User: How can an antibody grip a helical surface where exposed hydrophobic side chains lie among acidic ones? My target is a bacterial carrier domain-containing protein.

Target: MAELELEVLAEIRRIAAEELEWKGEVESGLDLVRDLQLDSLGLTVLAVGLENRFRIRLSEEDAQGVRTVGDLVKLVERRVLSTSRVATEVRS

Starting Fv: VH: EVQLVQSGAEVKKPGSSVKVSCKASGGNSSIRIASWVRQAPGQGLEWMGGIISSFGYPNYAQKFQGRVTITADESTSTAYMELSSLRSEDTAVYYCARYSRLRFGYTAESWGQGTLVTVSS VL: NFMLTQPHSVSESPGKTVTISCTRSSGNIGGFGVYWYQQRPGSAPTTVIYRGSKRPSGVPDRFSGSIDSSSNSASLTISGLKTEDEADYYCQSNVVFRPEEVFGGGTKLTVL

Structure prediction before any mutation:
Amino acid sequence: MAELELEVLAEIRRIAAEELEWKGEVESGLDLVRDLQLDSLGLTVLAVGLENRFRIRLSEEDAQGVRTVGDLVKLVERRVLSTSRVATEVRS
Amino acid sequence: EVQLVQSGAEVKKPGSSVKVSCKASGGNSSIRIASWVRQAPGQGLEWMGGIISSFGYPNYAQKFQGRVTITADESTSTAYMELSSLRSEDTAVYYCARYSRLRFGYTAESWGQGTLVTVSS
Amino acid sequence: NFMLTQPHSVSESPGKTVTISCTRSSGNIGGFGVYWYQQRPGSAPTTVIYRGSKRPSGVPDRFSGSIDSSSNSASLTISGLKTEDEADYYCQSNVVFRPEEVFGGGTKLTVL
């Protein structure tokens, strides 16, 4: 759990620096729009990168509950865990 | 500052394929986020798909799913769009666009000059 | 997905002000996700507004963008119209968290 949160945060930092050219801090309490100055396209780059890295799906509806980096970390964590549960049930 | 140069105009027969290239040069010329947009004669802009090149996977508009392939080659700073099973209604100018960081977000700051693809018998 | 609806054409005299609307059919129009492009005949589009209201470097301040949440619409306003402003104008937005980009149908601006 704490390990997955750290992995997700690390990937957010990597995408912000390498794909979004963000040179500032990326910490859980920072607002994605106000503090990281992301627009809708920037948020989409983050979401697509996280989908690829963690093999999950994120929707526009999911975005409505996400304001901070920490919110995004929690969302990705929930999707990773729920994808694992669905795969287990199908196998059984 | 970054310039996008597209491949030249093409005349194609129905049922064939076309592959349009889009090469970035100047400034930081690496391809990062590219979008492909077309415009049929007298019509508006239509998004076809895009790629975040470092992720290596494209995304397509549903209308073109199964007919369009978008790729990028970071070593040559070039993006590609291939459209297969061409029809006369695919006659259009095809644009590539590269998104750049501005102070308050990202936008298509650079557009290619456009590539006219004419599909006729 | 959603549609973005623009008036087909607008016209106004030099020196006057014009407003071009862009209405989103479903879901909330988010200002941080609205872009406006100018396309002169025979040319590629160029960005005049991003993030709903911001101008890229080199775009005159007579171009402005705004959002009206109550009508679920964005507007491009061009004041002090010049004949060089005669062009097609497109709004664009994406589905948040999704790569799909949606363009409005375009508005032909005539400066008479």

Advisor: It has to cover the nonpolar patches without stranding charges away from water or a partner. Every structure and outcome here is a computed prediction, with no measurement behind it. Numbering runs sequentially along the target, the heavy chain (HC) and the light chain (LC).

User: What do HC Ser54Tyr and LC Arg98His do together?

Advisor: HC Ser54 hydrogen-bonds to target Glu19, while LC Arg98 forms a salt bridge with target Glu51 and hydrogen bonds with Thr44 and Leu58. The trial comes out far behind the starting design, our incumbent. Tyrosine merely rests against Glu19, histidine loses the bridge, and the pose shifts. Either substitution could be responsible.

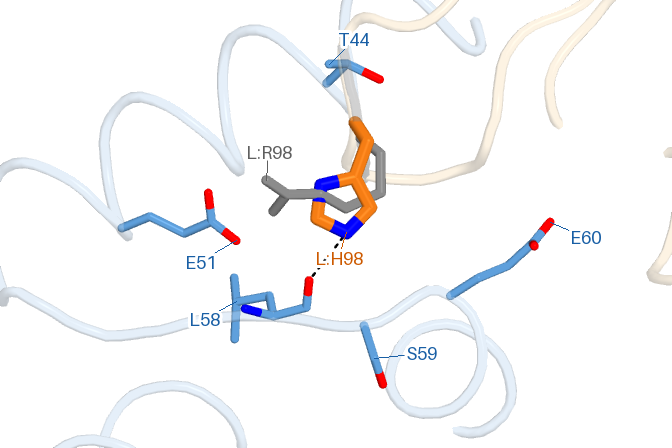
LC Arg98His, old side chain gray and new orange, is shown with target Thr44, Glu51 and Leu58 in blue. Throughout, dashed lines are the polar contacts of just the one model drawn; the discussion ignores those that don't recur across predictions.

User: And HC Tyr99Met with LC Val95Asn?

Advisor: The original residues touch target Leu41 and Glu60, respectively. The prediction puts this pair far behind. Both contacts survive, though LC Phe97 loses its backbone hydrogen bond to target Thr44. That hardly explains so large a drop.

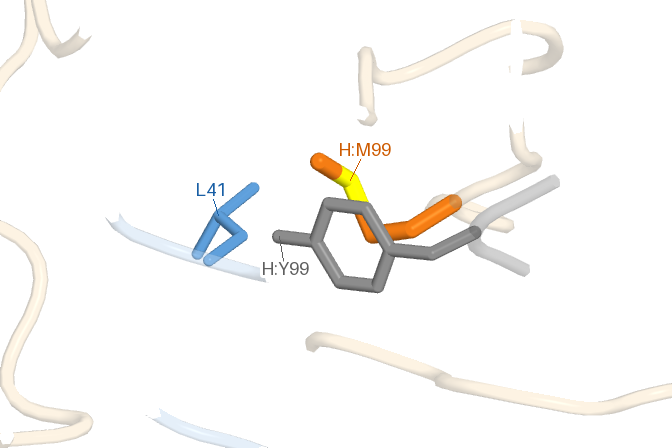
HC Tyr99Met appears beside target Leu41.

User: What about LC Phe32Tyr?

Advisor: This CDR-L1 ring lies against target Val33, Asp39, Ser40 and Leu43. The trial comes out about level. Tyrosine keeps only the Ser40 and Leu43 packing, suggesting that the rest is dispensable.

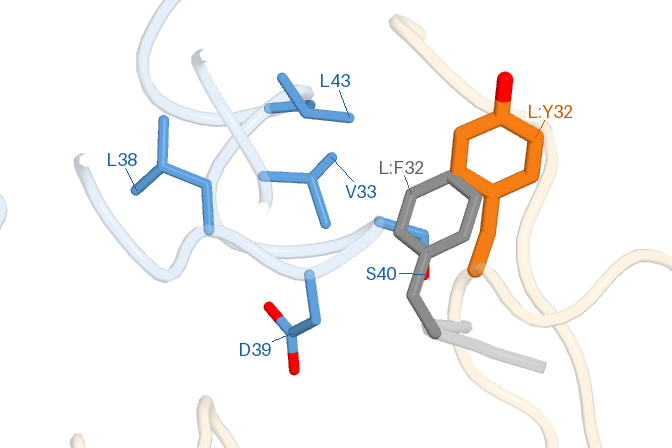
LC Phe32Tyr is drawn with target Val33, Ser40 and Leu43.

User: LC Phe32Asn plus LC Phe97Asn?

Advisor: Besides that same ring, this replaces one in CDR-L3 that touches target Leu43, Ala47, Ser59, Ala63 and Leu75. Again the result is roughly level. LC Asn32 hydrogen-bonds to the target backbone at Leu38 and Ser40, while LC Asn97 touches only Ala47. New polar contacts may offset the lost packing.

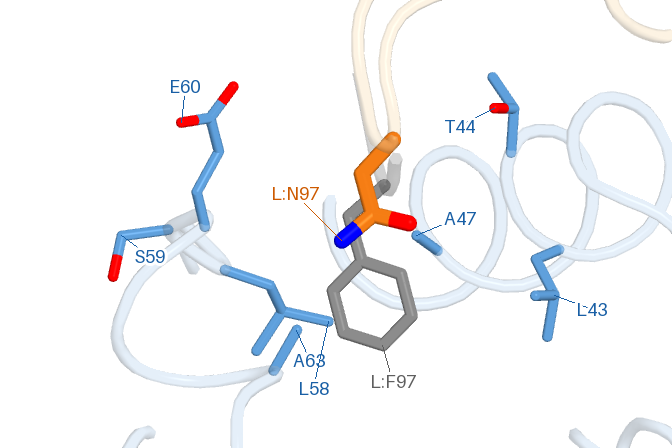
LC Phe97Asn is shown with target Leu43, Ala47 and Ala63.

User: How does HC Gly105Thr fare?

Advisor: This CDR-H3 glycine only grazes target Gln37 and Asp39. The prediction is essentially unchanged. Threonine finds no lasting partner, so it probably adds little.

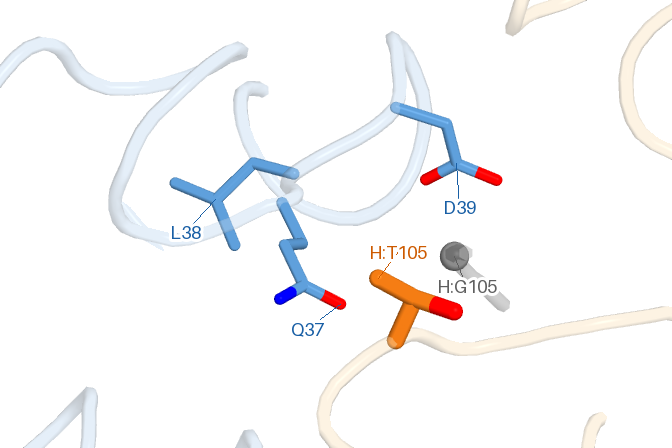
HC Gly105Thr appears near target Gln37, Leu38 and Asp39.

User: And LC Gly33Pro?

Advisor: This CDR-L1 glycine brushes target Ser40. The substitution falls far behind. Proline makes equally faint contact, but LC Phe32 loses packing and LC Tyr35 loses its hydrogen bond to target Asp39. Proline's constrained backbone plausibly distorts the loop.

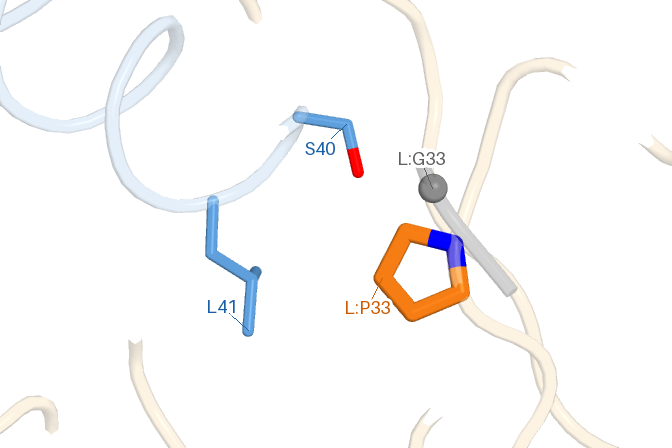
LC Gly33Pro is drawn beside target Ser40 and Leu41.

User: What of HC Arg101Met with LC Val96Tyr?

Advisor: HC Arg101 lies against target Glu21 and Trp22 and hydrogen-bonds to the Leu36 backbone; LC Val96 touches target Ala63. This trial trails by a wide margin. Methionine reaches only target Glu19, and tyrosine meets Glu60 and Ala63. Lost hydrogen bonding or added bulk could be at fault.

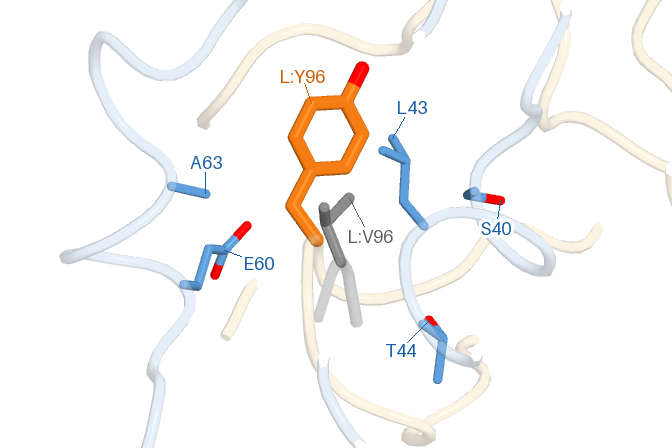
LC Val96Tyr is shown with target Glu60 and Ala63.

User: LC Arg98Ser on its own?

Advisor: This removes the CDR-L3 arginine that pairs with target Glu51. It comes out behind in the prediction. Serine keeps the backbone hydrogen bond to target Thr44 but reaches neither Glu51 nor Leu58. Histidine also loses the bridge, so a long, positive side chain seems valuable here.

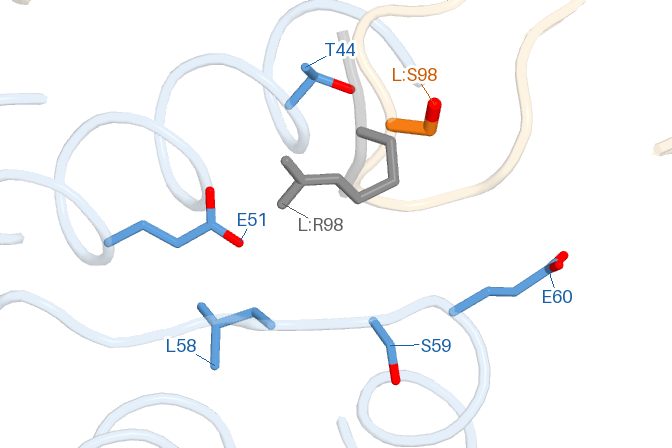
LC Arg98Ser appears with target Thr44, Glu51 and Leu58.

User: HC Arg101Gln together with HC Gly105Ser?

Advisor: The arginine contacts target Glu21, Trp22 and Leu36, and the glycine skims Gln37 and Asp39. The pair lands about even with the incumbent. Glutamine hydrogen-bonds to the target's Leu20 backbone, serine grazes Gln37, and HC Phe104 picks up Trp22. A neutral hydrogen-bond donor may therefore suffice at HC 101.

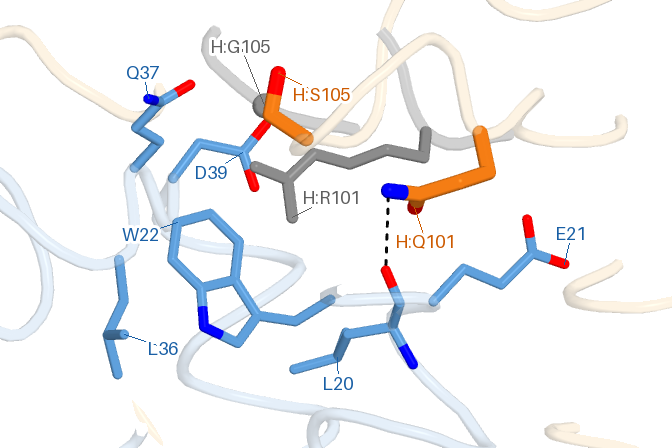
HC Arg101Gln and Gly105Ser are drawn with target Leu20, Trp22 and Gln37.

User: And HC Gly105Ala?

Advisor: Again the glycine is only just within reach of target Gln37 and Asp39. The outcome is about level. Alanine makes no persistent contact, and the position appears to tolerate small side chains without benefit.

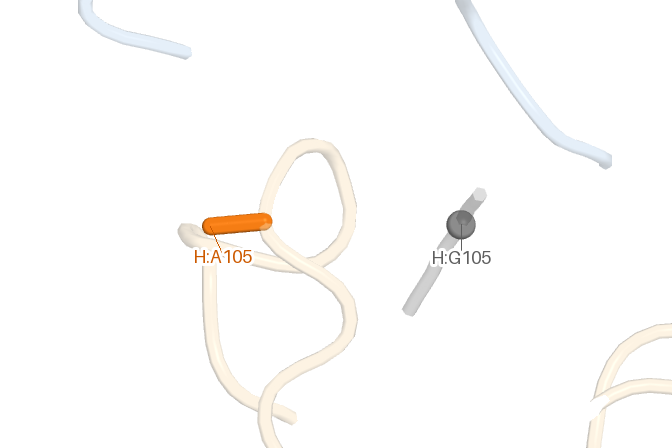
HC Gly105Ala is shown with the old binder overlaid on the new pose and no target residue near enough to draw.

User: What does LC Val96Asn do?

Advisor: The valine rests on target Ala63. The prediction hardly moves. Asparagine hydrogen-bonds to target Ser40 instead, apparently an even trade.

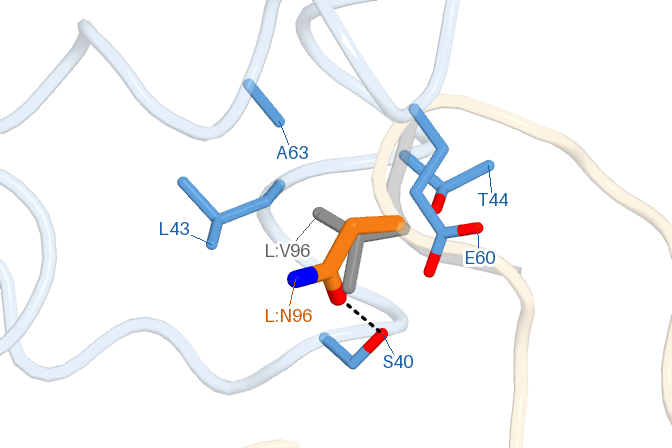
LC Val96Asn appears with target Ser40 and Ala63.

User: How about HC Arg103Leu?

Advisor: This CDR-H3 arginine has only glancing contact with target Gln37. The trial comes out behind. Leucine brushes target Leu20, and HC Arg32 loses its salt bridge to target Glu21. Removing positive charge near an acidic surface may hurt, though the direct contacts say little.

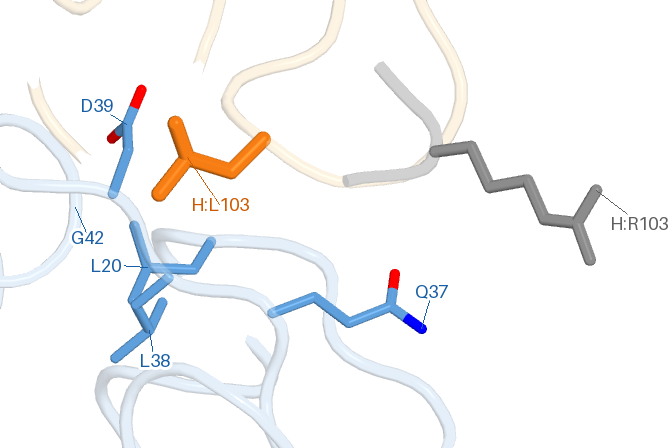
HC Arg103Leu is shown near target Leu20 and Gln37, with the old binder overlaid on the new pose.

User: HC Arg32Lys with HC Tyr106Trp?

Advisor: HC Arg32, in CDR-H1, pairs with target Glu21. HC Tyr106, in CDR-H3, touches target Leu20, Asp39 and Gly42, hydrogen-bonding to the first two. This pair comes out ahead in the prediction, and both substitutions enter the incumbent. Lysine keeps the salt bridge. Tryptophan gives up the Leu20 hydrogen bond but covers target Leu20 and Leu41, its backbone still bonded to Asp39. The larger ring may suit those leucines, although neither substitution is tested alone.

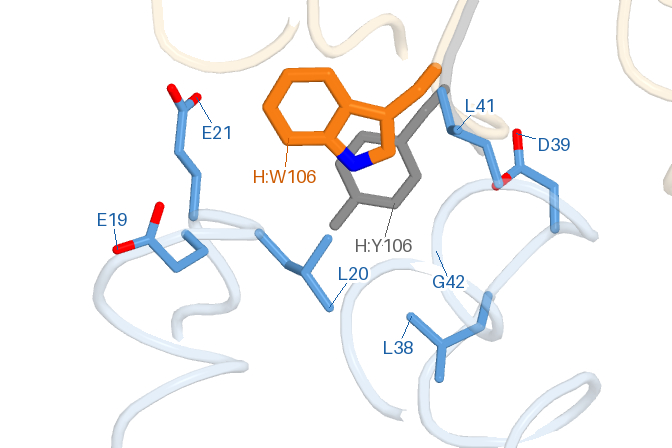
HC Tyr106Trp is drawn with target Leu20, Asp39 and Leu41.

User: What about HC Arg101Tyr with LC Val95Leu?

Advisor: HC Arg101 now hydrogen-bonds to the target's Leu20 backbone, and LC Val95 touches target Glu60. The trial falls behind the new incumbent. Tyrosine leans on target Leu20 and Glu21 without that bond, while leucine adds a backbone bond to target Thr44. HC Trp106 also loses its bond to target Asp39, so poorer CDR-H3 anchoring is one possible cause.

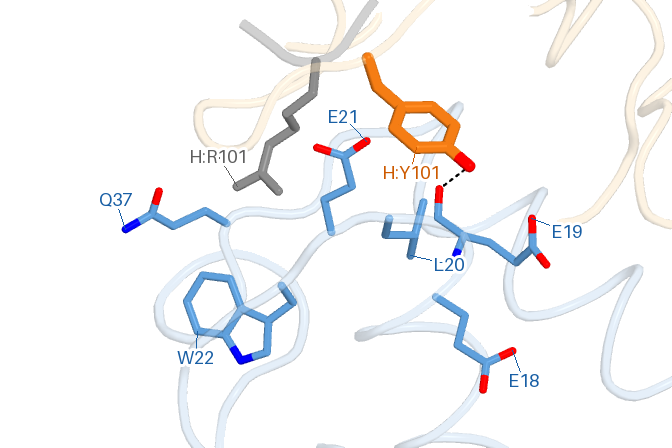
HC Arg101Tyr appears beside target Leu20 and Glu21.

User: And LC Tyr35Arg?

Advisor: This CDR-L1 tyrosine hydrogen-bonds to target Asp39. The prediction places the substitution ahead, and it is carried forward. Arginine forms a salt bridge with Asp39, against which HC Trp106 and LC Arg51 now also settle. A positive partner likely suits that carboxylate better than a hydroxyl does.

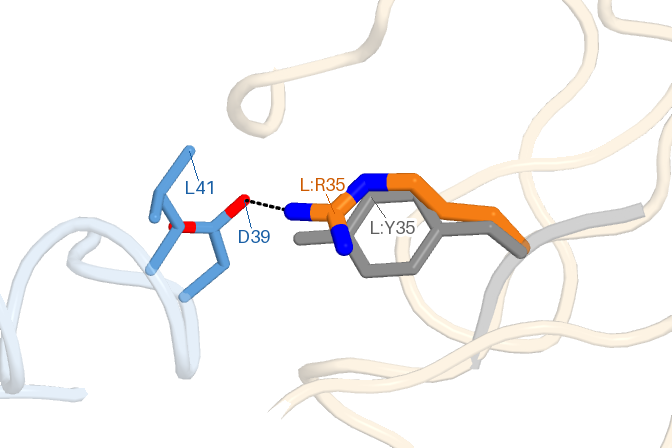
LC Tyr35Arg is shown with target Asp39 and Leu41.

User: How does HC Ser30Lys fare?

Advisor: This CDR-H1 serine has no stable contact with the target. The trial comes out about level, leaving the incumbent in place. Lysine makes none either, so its charge presumably goes unused.

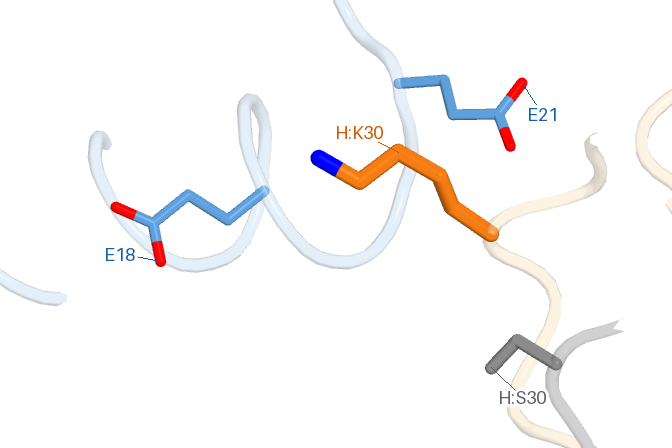
HC Ser30Lys is drawn with target Glu18 and Glu21, the old binder overlaid on the new pose.

User: Which design is best overall?

Advisor: The one carrying HC Arg32Lys, HC Tyr106Trp and LC Tyr35Arg. It comes out far ahead of the start, with a confidently predicted interface. In that model, HC Lys32 hydrogen-bonds to the target's Glu18 backbone instead of pairing with Glu21.

Final Fv: VH: EVQLVQSGAEVKKPGSSVKVSCKASGGNSSIKIASWVRQAPGQGLEWMGGIISSFGYPNYAQKFQGRVTITADESTSTAYMELSSLRSEDTAVYYCARYSRLRFGWTAESWGQGTLVTVSS VL: NFMLTQPHSVSESPGKTVTISCTRSSGNIGGFGVRWYQQRPGSAPTTVIYRGSKRPSGVPDRFSGSIDSSSNSASLTISGLKTEDEADYYCQSNVVFRPEEVFGGGTKLTVL

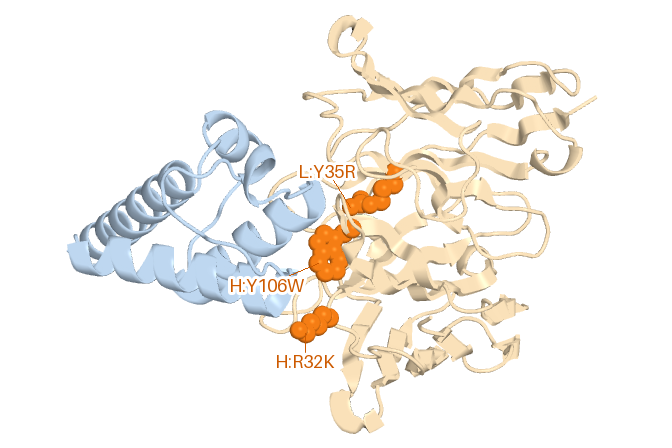
The whole final complex shows the target in pale blue, the binder in pale orange and the substituted side chains as orange spheres.

User: So what does this target want from a binder?

Advisor: The predictions favor positive side chains that actually reach a carboxylate: arginine at LC 35 for target Asp39, and at LC 98 for target Glu51. They also favor aromatic cover for target Leu20 and Leu41, supplied by HC Tyr99 and Trp106, though tryptophan's gain is seen only alongside HC Lys32.

HC 101 seems to suit a flexible hydrogen-bond donor, and HC Ser54 supplies a small polar partner for target Glu19, but both readings rest on paired substitutions. LC Phe32 and Phe97 make broad contact yet tolerate joint replacement by asparagine, and the changes at HC 30 and 105 bring no predicted gain.

The predictions argue against proline at LC 33, leucine in place of HC Arg103, and shorter side chains at LC 98 that give up the salt bridge.